Design review of a minibinder against holo-[acyl-carrier-protein] synthase

The target was holo-[acyl-carrier-protein] synthase from an Actinomycetes bacterium.

Target sequence: MSQLPGVGIDLLEISRLEVALKRRPGLKLRLFDPGEIEFCERSRRPARQLATRFCAKEATIKALGLRSANMRDIVVCGGGMEPPRILLKGHAARVARDNGVSVSISLTHERGMAAAVAVTTRP

Starting binder sequence: RRFAYLRIELTPDDEVRVSFEGGDVIVSERGRSLRFGDVPPDLSEEEIAILARMAKRAMKIVLASQ

Computed backbone of the complex, before any changes:
Amino acid sequence: MSQLPGVGIDLLEISRLEVALKRRPGLKLRLFDPGEIEFCERSRRPARQLATRFCAKEATIKALGLRSANMRDIVVCGGGMEPPRILLKGHAARVARDNGVSVSISLTHERGMAAAVAVTTRP
Amino acid sequence: RRFAYLRIELTPDDEVRVSFEGGDVIVSERGRSLRFGDVPPDLSEEEIAILARMAKRAMKIVLASQ
């Protein structure tokens, strides 16, 4: 069915997110699942990891055509030894289920930018 | 955000066509130039290159899921 956009992409200056998180101490937990924070904070460059995951959430929202979403409902899992994956909760999960789709992602960072793409796929 | 939707097409010449809200972008895998439609004029060449690579990744995911 072609009711969903099916693809989303997002691009972000890593420093922009980093500044926002420093200015608002509670924002990190509003945007990220504790498991995401733990994984990213173990990295040599946490800001890059957080920014790519933020991009993945935004790309997923776009791919599912969500008008508003709780960023905690879109969780990036893996990304170390394993490929990154999306876990959907709440409204986002319902939209995906109702349309019979899963979400696949790809992440990158280059020269101060983070980027992600999200694609809906049928099993 | 500047990217609300992305439409991905595979052309007969094995090009990946990427359309952004408000314009079209053509991505080529055979060294052909990247084309842009109504893309914001302040994107750097590096940002455009990143978007092109991500569009190619999206197309690979789409093709693998068929």

All structures and mutation effects described here were inferred from computational predictions, and none was measured.

Trial 1, S65->N near the end of the binder's helix, was predicted to be harmless. Serine and asparagine both rested against target T121, so one small polar side chain apparently served as well as the other. The starting sequence remained the working design.

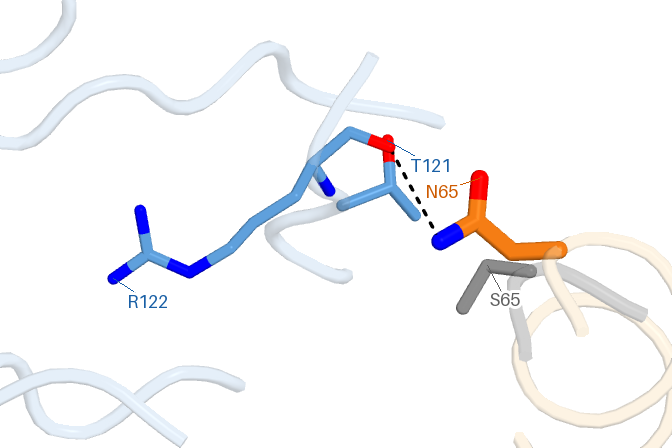
S65->N beside target T121 and R122, with the old side chain gray, the new one orange and target residues blue, as in all the close-ups. These views use one predicted model apiece and draw its polar contacts as dashes; the description keeps to bonds found in a majority of the models.

Trial 2 made two helix mutations, L51->K/R53->P, for a predicted loss. L51 had packed against target I9 and L11, and R53 had formed a salt bridge with target E110, but the variant could not be placed reliably. A charge against hydrophobic residues or a proline within the helix could each have been responsible. Neither was kept.

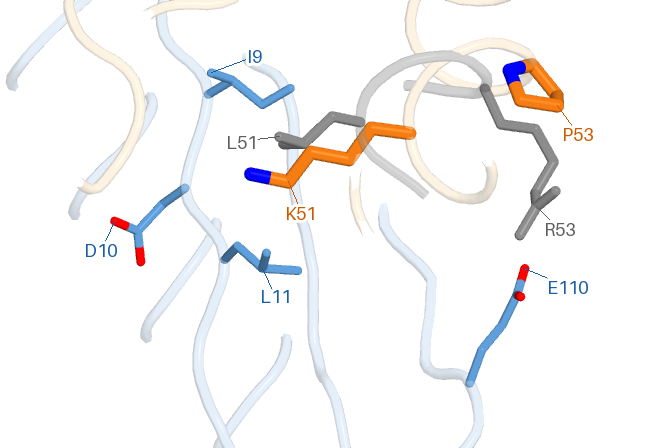
L51->K/R53->P laid onto the earlier pose, with target I9, D10, L11 and E110.

In trial 3, F3->M/M54->Y/R57->T was predicted to destabilize the complex and was dropped. F3, in the binder's N-terminal loop, had only grazed the target. On the helix, M54 had nestled among target I9, S106 to T108 and A115 to V117, while R57 had hydrogen-bonded to target S106 and the L107 backbone. No dependable pose emerged. Tyrosine may have been too bulky and rigid for the methionine's site, and threonine too short to make the arginine's bonds.

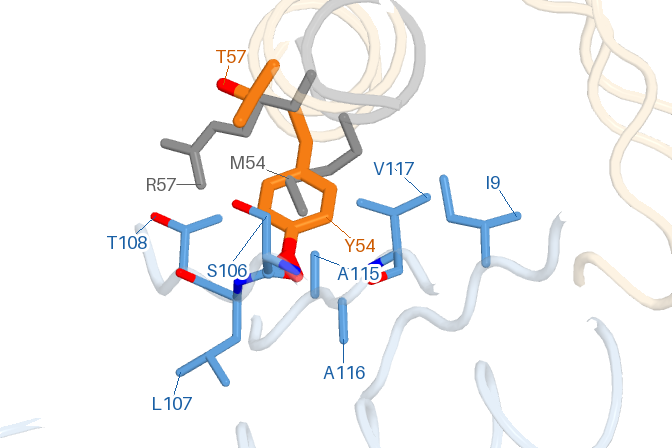
M54->Y/R57->T with target I9, S106 to T108 and A115 to V117.

Trial 4, F3->R/E46->K, was predicted to boost binding and became the working design. Early in the helix, E46 had just brushed target R111, whereas K46 hydrogen-bonded to its backbone, plausibly because lysine can donate to a carbonyl and glutamate cannot. R3 had no consistent target contact, and binder L34 newly packed against target V7. The new hydrogen bond offered an explanation, although the two mutations were not separated.

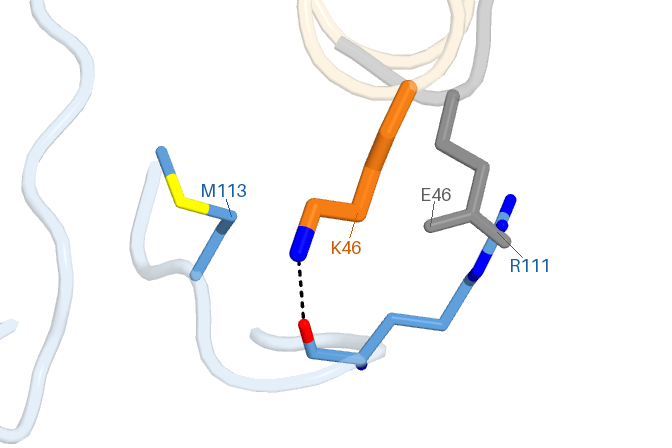
E46->K with target R111 and M113.

Trial 5 paired A58->G/S65->N on the helix, and the predicted loss was large. A58 had sat against target V117 and S65 against target T121, and the variant had no trustworthy pose. Since S65->N had been tolerated in the starting design, suspicion fell on glycine, which removes a methyl group and tends to loosen helices. The pair was discarded.

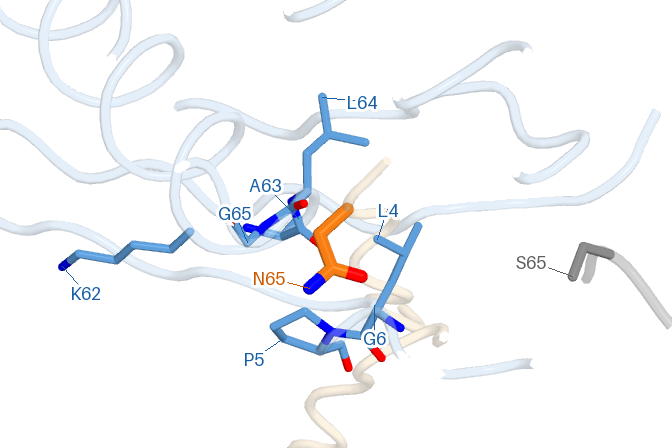
S65->N laid onto the earlier pose, with target L4 to G6 and K62 to G65.

In trial 6, R53->K/A58->G was predicted to diminish binding sharply and was not kept. These helix positions had supplied the salt bridge to target E110 and the packing on target V117. Again the model could not settle on a pose. Lysine preserved the positive charge, so the glycine shared with trial 5 was the likelier cause.

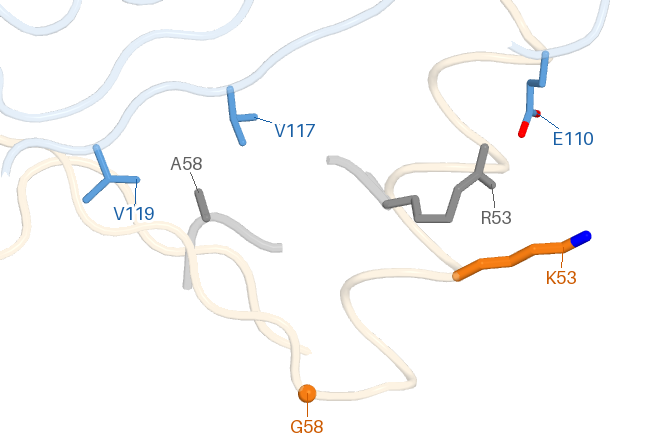
R53->K/A58->G laid onto the earlier pose, with target E110, V117 and V119.

Trial 7 tested R53->K alone, and it was predicted to be harmless. Lysine formed the same salt bridge with target E110 as arginine had, suggesting that either long, positive side chain would do. This strengthened the case against A58->G in trial 6. The working design was unchanged.

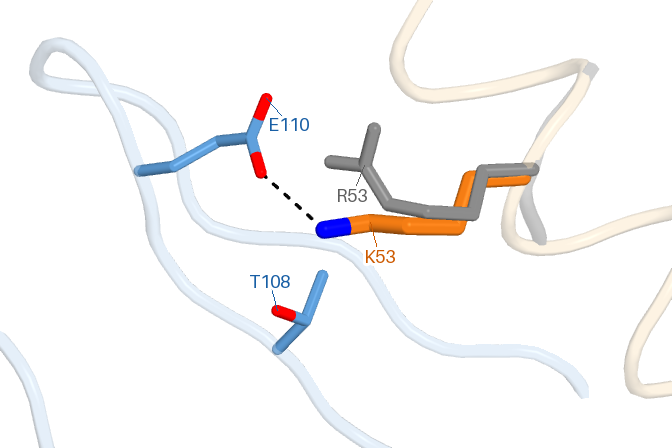
R53->K with target T108 and E110.

Trial 8, I8->A/R32->W/R53->K, brought a large predicted gain and became the working design. In the binder's first strand, I8 had by then no stable target contact, but A8 packed against target V7, G8 and I9. Position 32, in the fourth strand, made no lasting contact before or after, and K53 kept the bridge to target E110. The pose shifted. Binder R3 gained a salt bridge with target D10 and binder V18 reached target I9, while binder L34 and F36 left the target's V7 and G8 patch. The smaller alanine may have let the sheet settle closer, though a contribution from W32 could not be excluded.

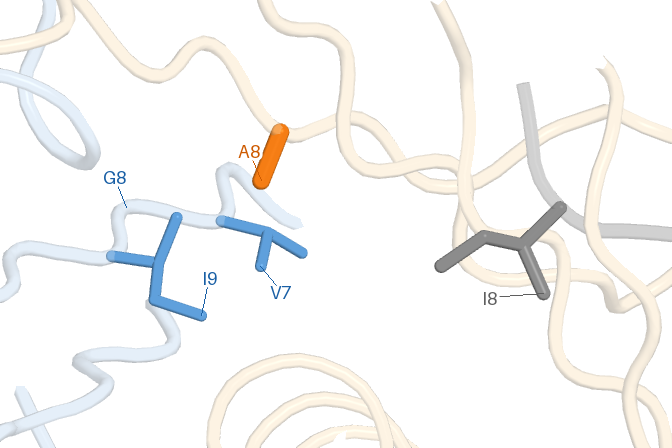
I8->A with target V7, G8 and I9, the old binder laid onto the new pose.

In trial 9, R3->F/A8->S/K46->D was predicted to be very harmful and was discarded. The binder's loop lost R3's salt bridge with target D10 and its packing on target L12. S8 no longer packed on target V7 to I9, and the pose moved, separating binder V18 from target I9. On the helix, D46 traded the backbone hydrogen bond to target R111 for a salt bridge with that residue. That attractive charge pair evidently did not offset the other changes.

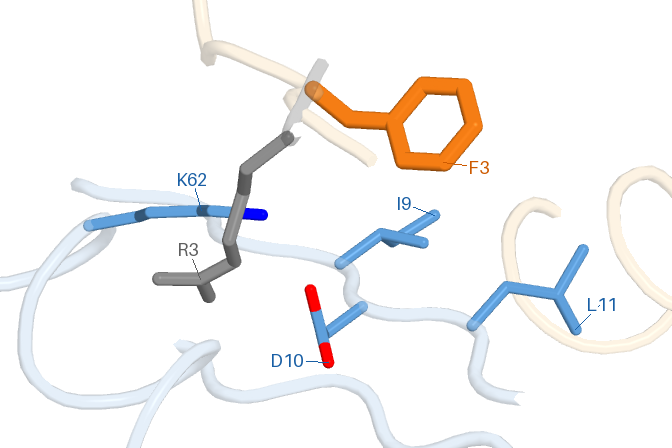
R3->F with target I9, D10, L11 and K62, the old binder laid onto the new pose.

Trial 10, R3->K/R57->E/A58->R, was predicted to destabilize the complex severely, and no reliable pose was found. Loop residue R3 had paired with target D10, while on the helix R57 had bonded to target S106 and L107 and A58 had touched target V117. Glutamate could not donate the arginine's hydrogen bonds, and R58 probably crowded a site suited to a methyl group. None of the three was retained.

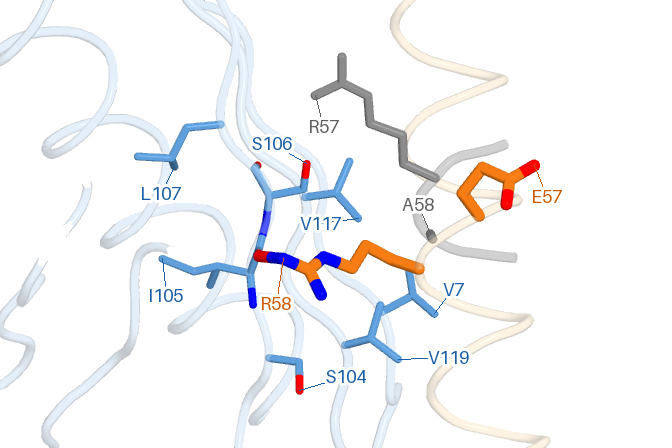
R57->E/A58->R with target V7, S104 to L107, V117 and V119.

Trial 11 combined A8->E/V16->I/E47->S, with a large predicted loss, and was set aside. E8 lost alanine's packing on target V7 to I9, a nonpolar patch that would poorly suit a charge. In the second strand, I16 gave up valine's marginal contact with target V7, and on the helix S47 scarcely reached target L11 and M113, where E47 had packed. The pose shifted, bringing binder L34 and F36 back to target V7 and breaking binder R3's salt bridge.

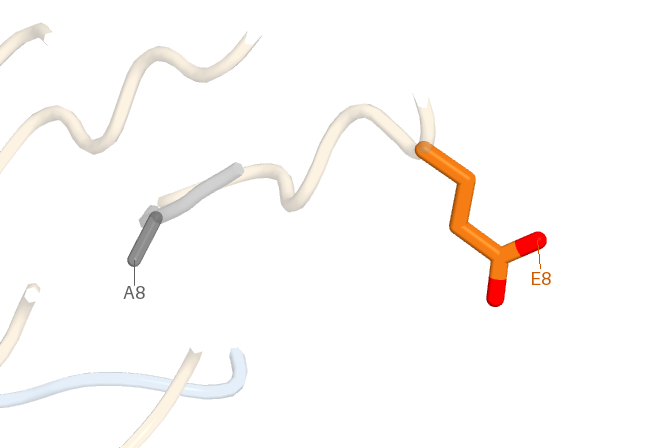
A8->E, with the old binder laid onto the new pose and no target residue near enough to draw.

In trial 12, L6->N/L51->F/K53->H was predicted to diminish binding greatly and was not adopted. Loop residue L6 had packed on target I9 and D10 and made a backbone hydrogen bond to target K62, whereas N6 only skimmed the surface. On the helix, F51 kept leucine's contacts with target I9 and L11, but H53, shorter than lysine and mostly uncharged, lost the bridge to target E110. The contacts pointed toward positions 6 and 53 without clearing phenylalanine.

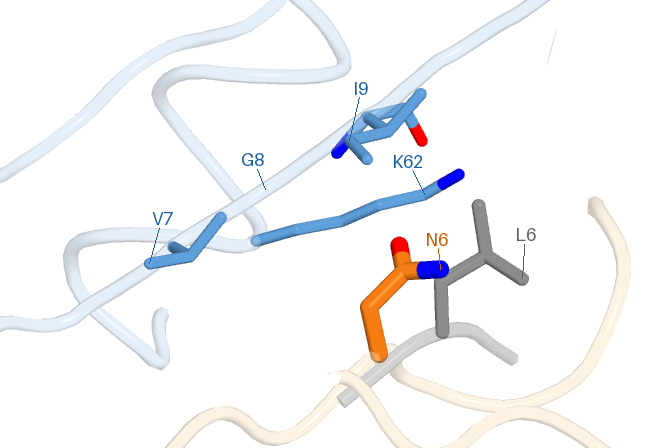
L6->N with target V7, G8, I9 and K62, the old binder laid onto the new pose.

Trial 13, L10->E in the first strand, was predicted to be very harmful. Leucine had packed against target P5, while glutamate only grazed target L4. Binder E9 picked up target L4, but binder R3 lost its bridge to target D10, A8 lost target G8 and E47 lost target M113. A charge in place of this hydrophobic side chain seemed to unsettle the wider interface, and L10 was retained.

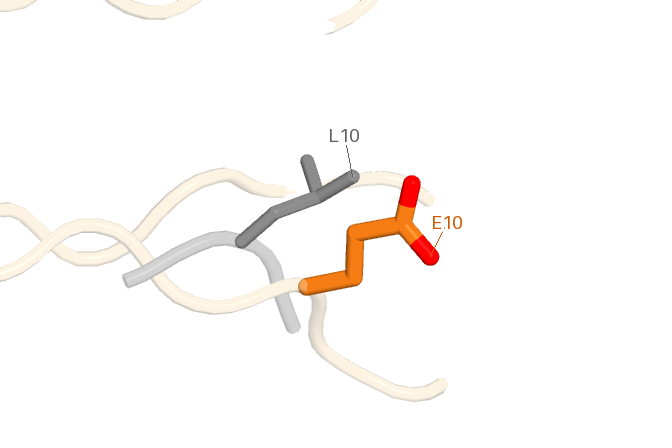
L10->E, with the old binder laid onto the new pose and no target residue within drawing range.

For trial 14, P12->I/K46->R, the predicted effect was neutral, leaving the working design as it was. The loop's P12 had lightly touched target L4, and I12 made no regular contact. On the helix, R46 stayed loosely beside target R111 without lysine's hydrogen bond, and binder R3's salt bridge to target D10 also disappeared. The contacts did not explain why this cost so little, but neither bond appeared indispensable.

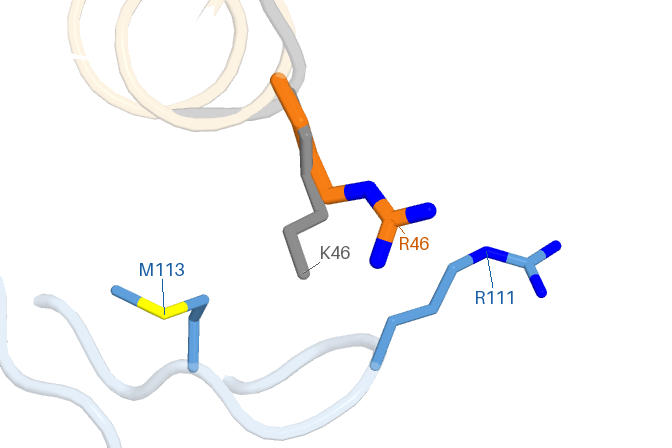
K46->R with target R111 and M113.

Trial 15, E9->L/A58->M, gave a large predicted loss and was dropped. E9, in the first strand, had been only fleetingly in contact with target V7, while helix residue A58 had packed on target V117. The variant's placement was uncertain. Together with the glycine and arginine variants, this suggested a tight size requirement at position 58, though L9 may have contributed.

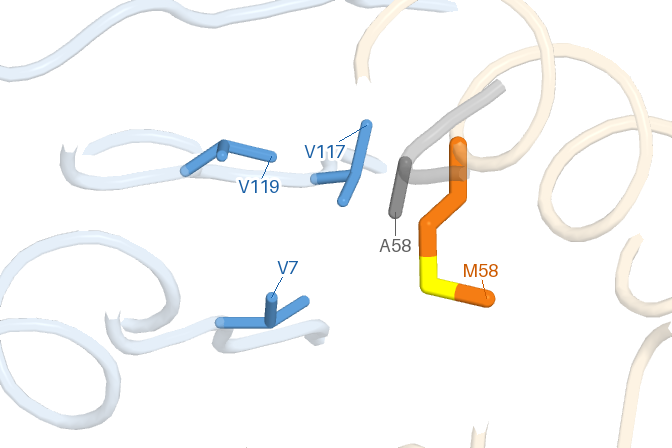
A58->M with target V7, V117 and V119.

In trial 16, E9->R was predicted to stabilize the complex and was carried into the working design. Like the glutamate, this first-strand arginine hardly touched target V7. The one added contact lay elsewhere, between binder R3 and target R16. Position 9's own contacts did not account for the gain, which may have come indirectly from the charge reversal.

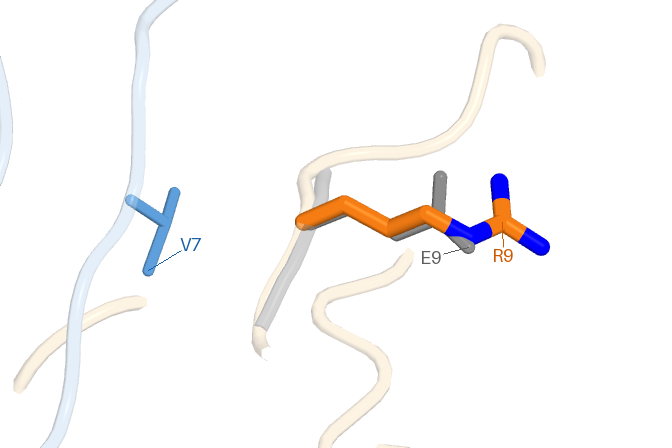
E9->R with target V7.

Trial 17, R3->E/A8->F/V18->F, was predicted to be strongly harmful and was not kept. R3 had bridged to target D10, hydrogen-bonded to the target's L11 backbone and packed on its L12 and R16. E3 lost all of this and sat near target E58, a like charge. In the sheet, F8 moved from target V7 to I9 toward target L4, P5 and V7, and F18 exchanged target I9 for V7. Binder R1 and L6 also lost backbone hydrogen bonds. Repulsion and added bulk could both have displaced this part of the binder.

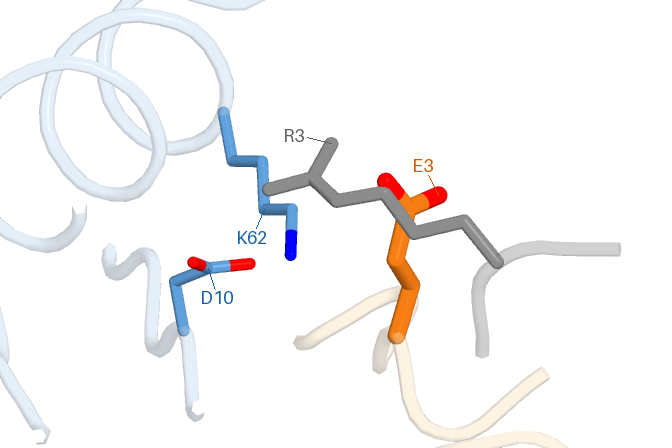
R3->E with target D10 and K62, the old binder laid onto the new pose.

In trial 18, L6->D/V62->A/S65->A was predicted to diminish binding substantially and was discarded. Late in the helix little changed, as A62 stayed marginally in touch with target V119 and A65 still rested on target T121. In the loop, D6 lost leucine's packing on target I9 and D10 and its backbone bond to target K62, and the hydrogen bonds and salt bridge from binder R1 and R3 went too. An acid beside target D10 was the likeliest cause, though it was not tested alone.

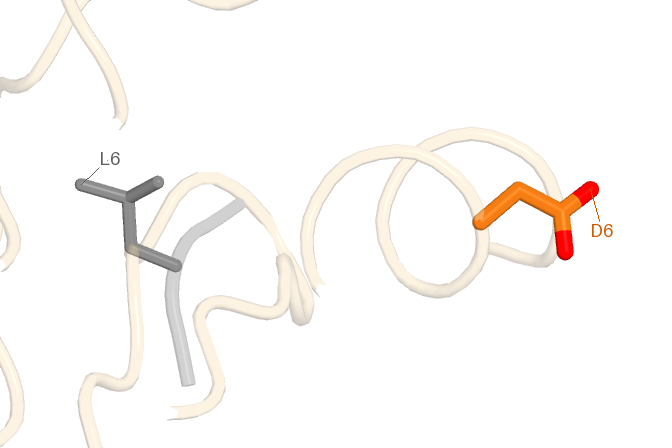
L6->D, with the old binder laid onto the new pose and no target residue close enough to show.

Trial 19, K46->S on the helix, produced a large predicted loss and was not adopted. Serine lost both the packing and the backbone hydrogen bond at target R111. The pose shifted, detaching binder R1 and R3 from their polar partners and bringing binder L6 and L34 onto target V7 and W32 onto target P5. Since arginine had been tolerated without that hydrogen bond, a long, positive side chain may have mattered more than the bond itself.

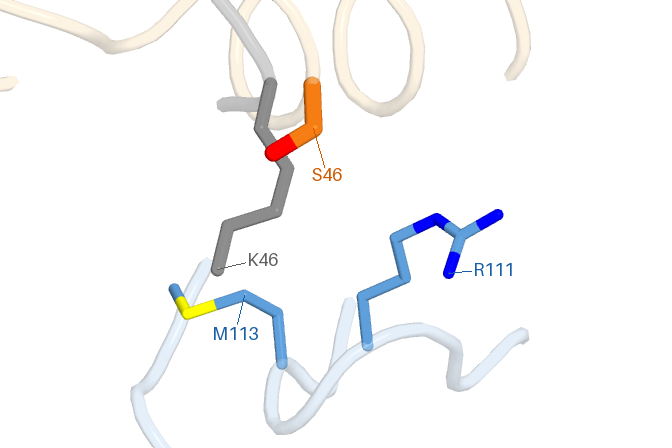
K46->S with target R111 and M113.

The best design overall was the one from trial 16, carrying F3->R/I8->A/E9->R/R32->W/E46->K/R53->K. It had a confidently modelled interface and a large predicted gain over the start.

Final binder sequence: RRRAYLRARLTPDDEVRVSFEGGDVIVSERGWSLRFGDVPPDLSEKEIAILAKMAKRAMKIVLASQ

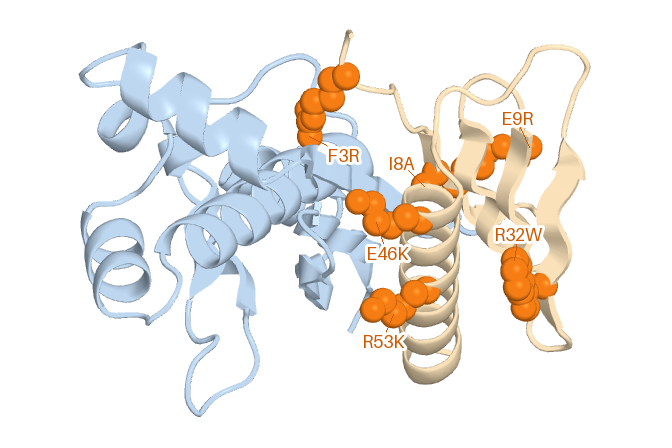
The final complex, with the target pale blue, the binder pale orange and side chains that differ from the start as orange spheres.

The predictions favored a binder helix laying nonpolar side chains across the target's strands. Binder I50 and L51 covered target L11 and its neighbors, M54 filled the central site between target I9, T108 and V117, A58 fitted against target V117, and I61 met target S104 and V119. Around these, the favored residues were arginine at binder position 57 for target S106 and L107, lysine or arginine at 53 for target E110, and lysine or apparently arginine at 46 beside target R111. Position 65 accepted serine or asparagine.

In the binder's N-terminal loop and sheet, the predictions favored R3 toward target D10, hydrophobic L6 and V18 against target I9, a small A8 against target V7 to I9, and L10 against target P5. Arginine was preferred over glutamate at position 9 despite making little contact.

The clearest things to avoid were glutamate at binder position 10 and serine at 46, each a large predicted loss alone. Evidence from combined mutations also argued against glycine or large residues at 58, polar or bulky replacements for A8, polar residues at 6, an acid at 3, proline within the helix, and replacing M54 or R57.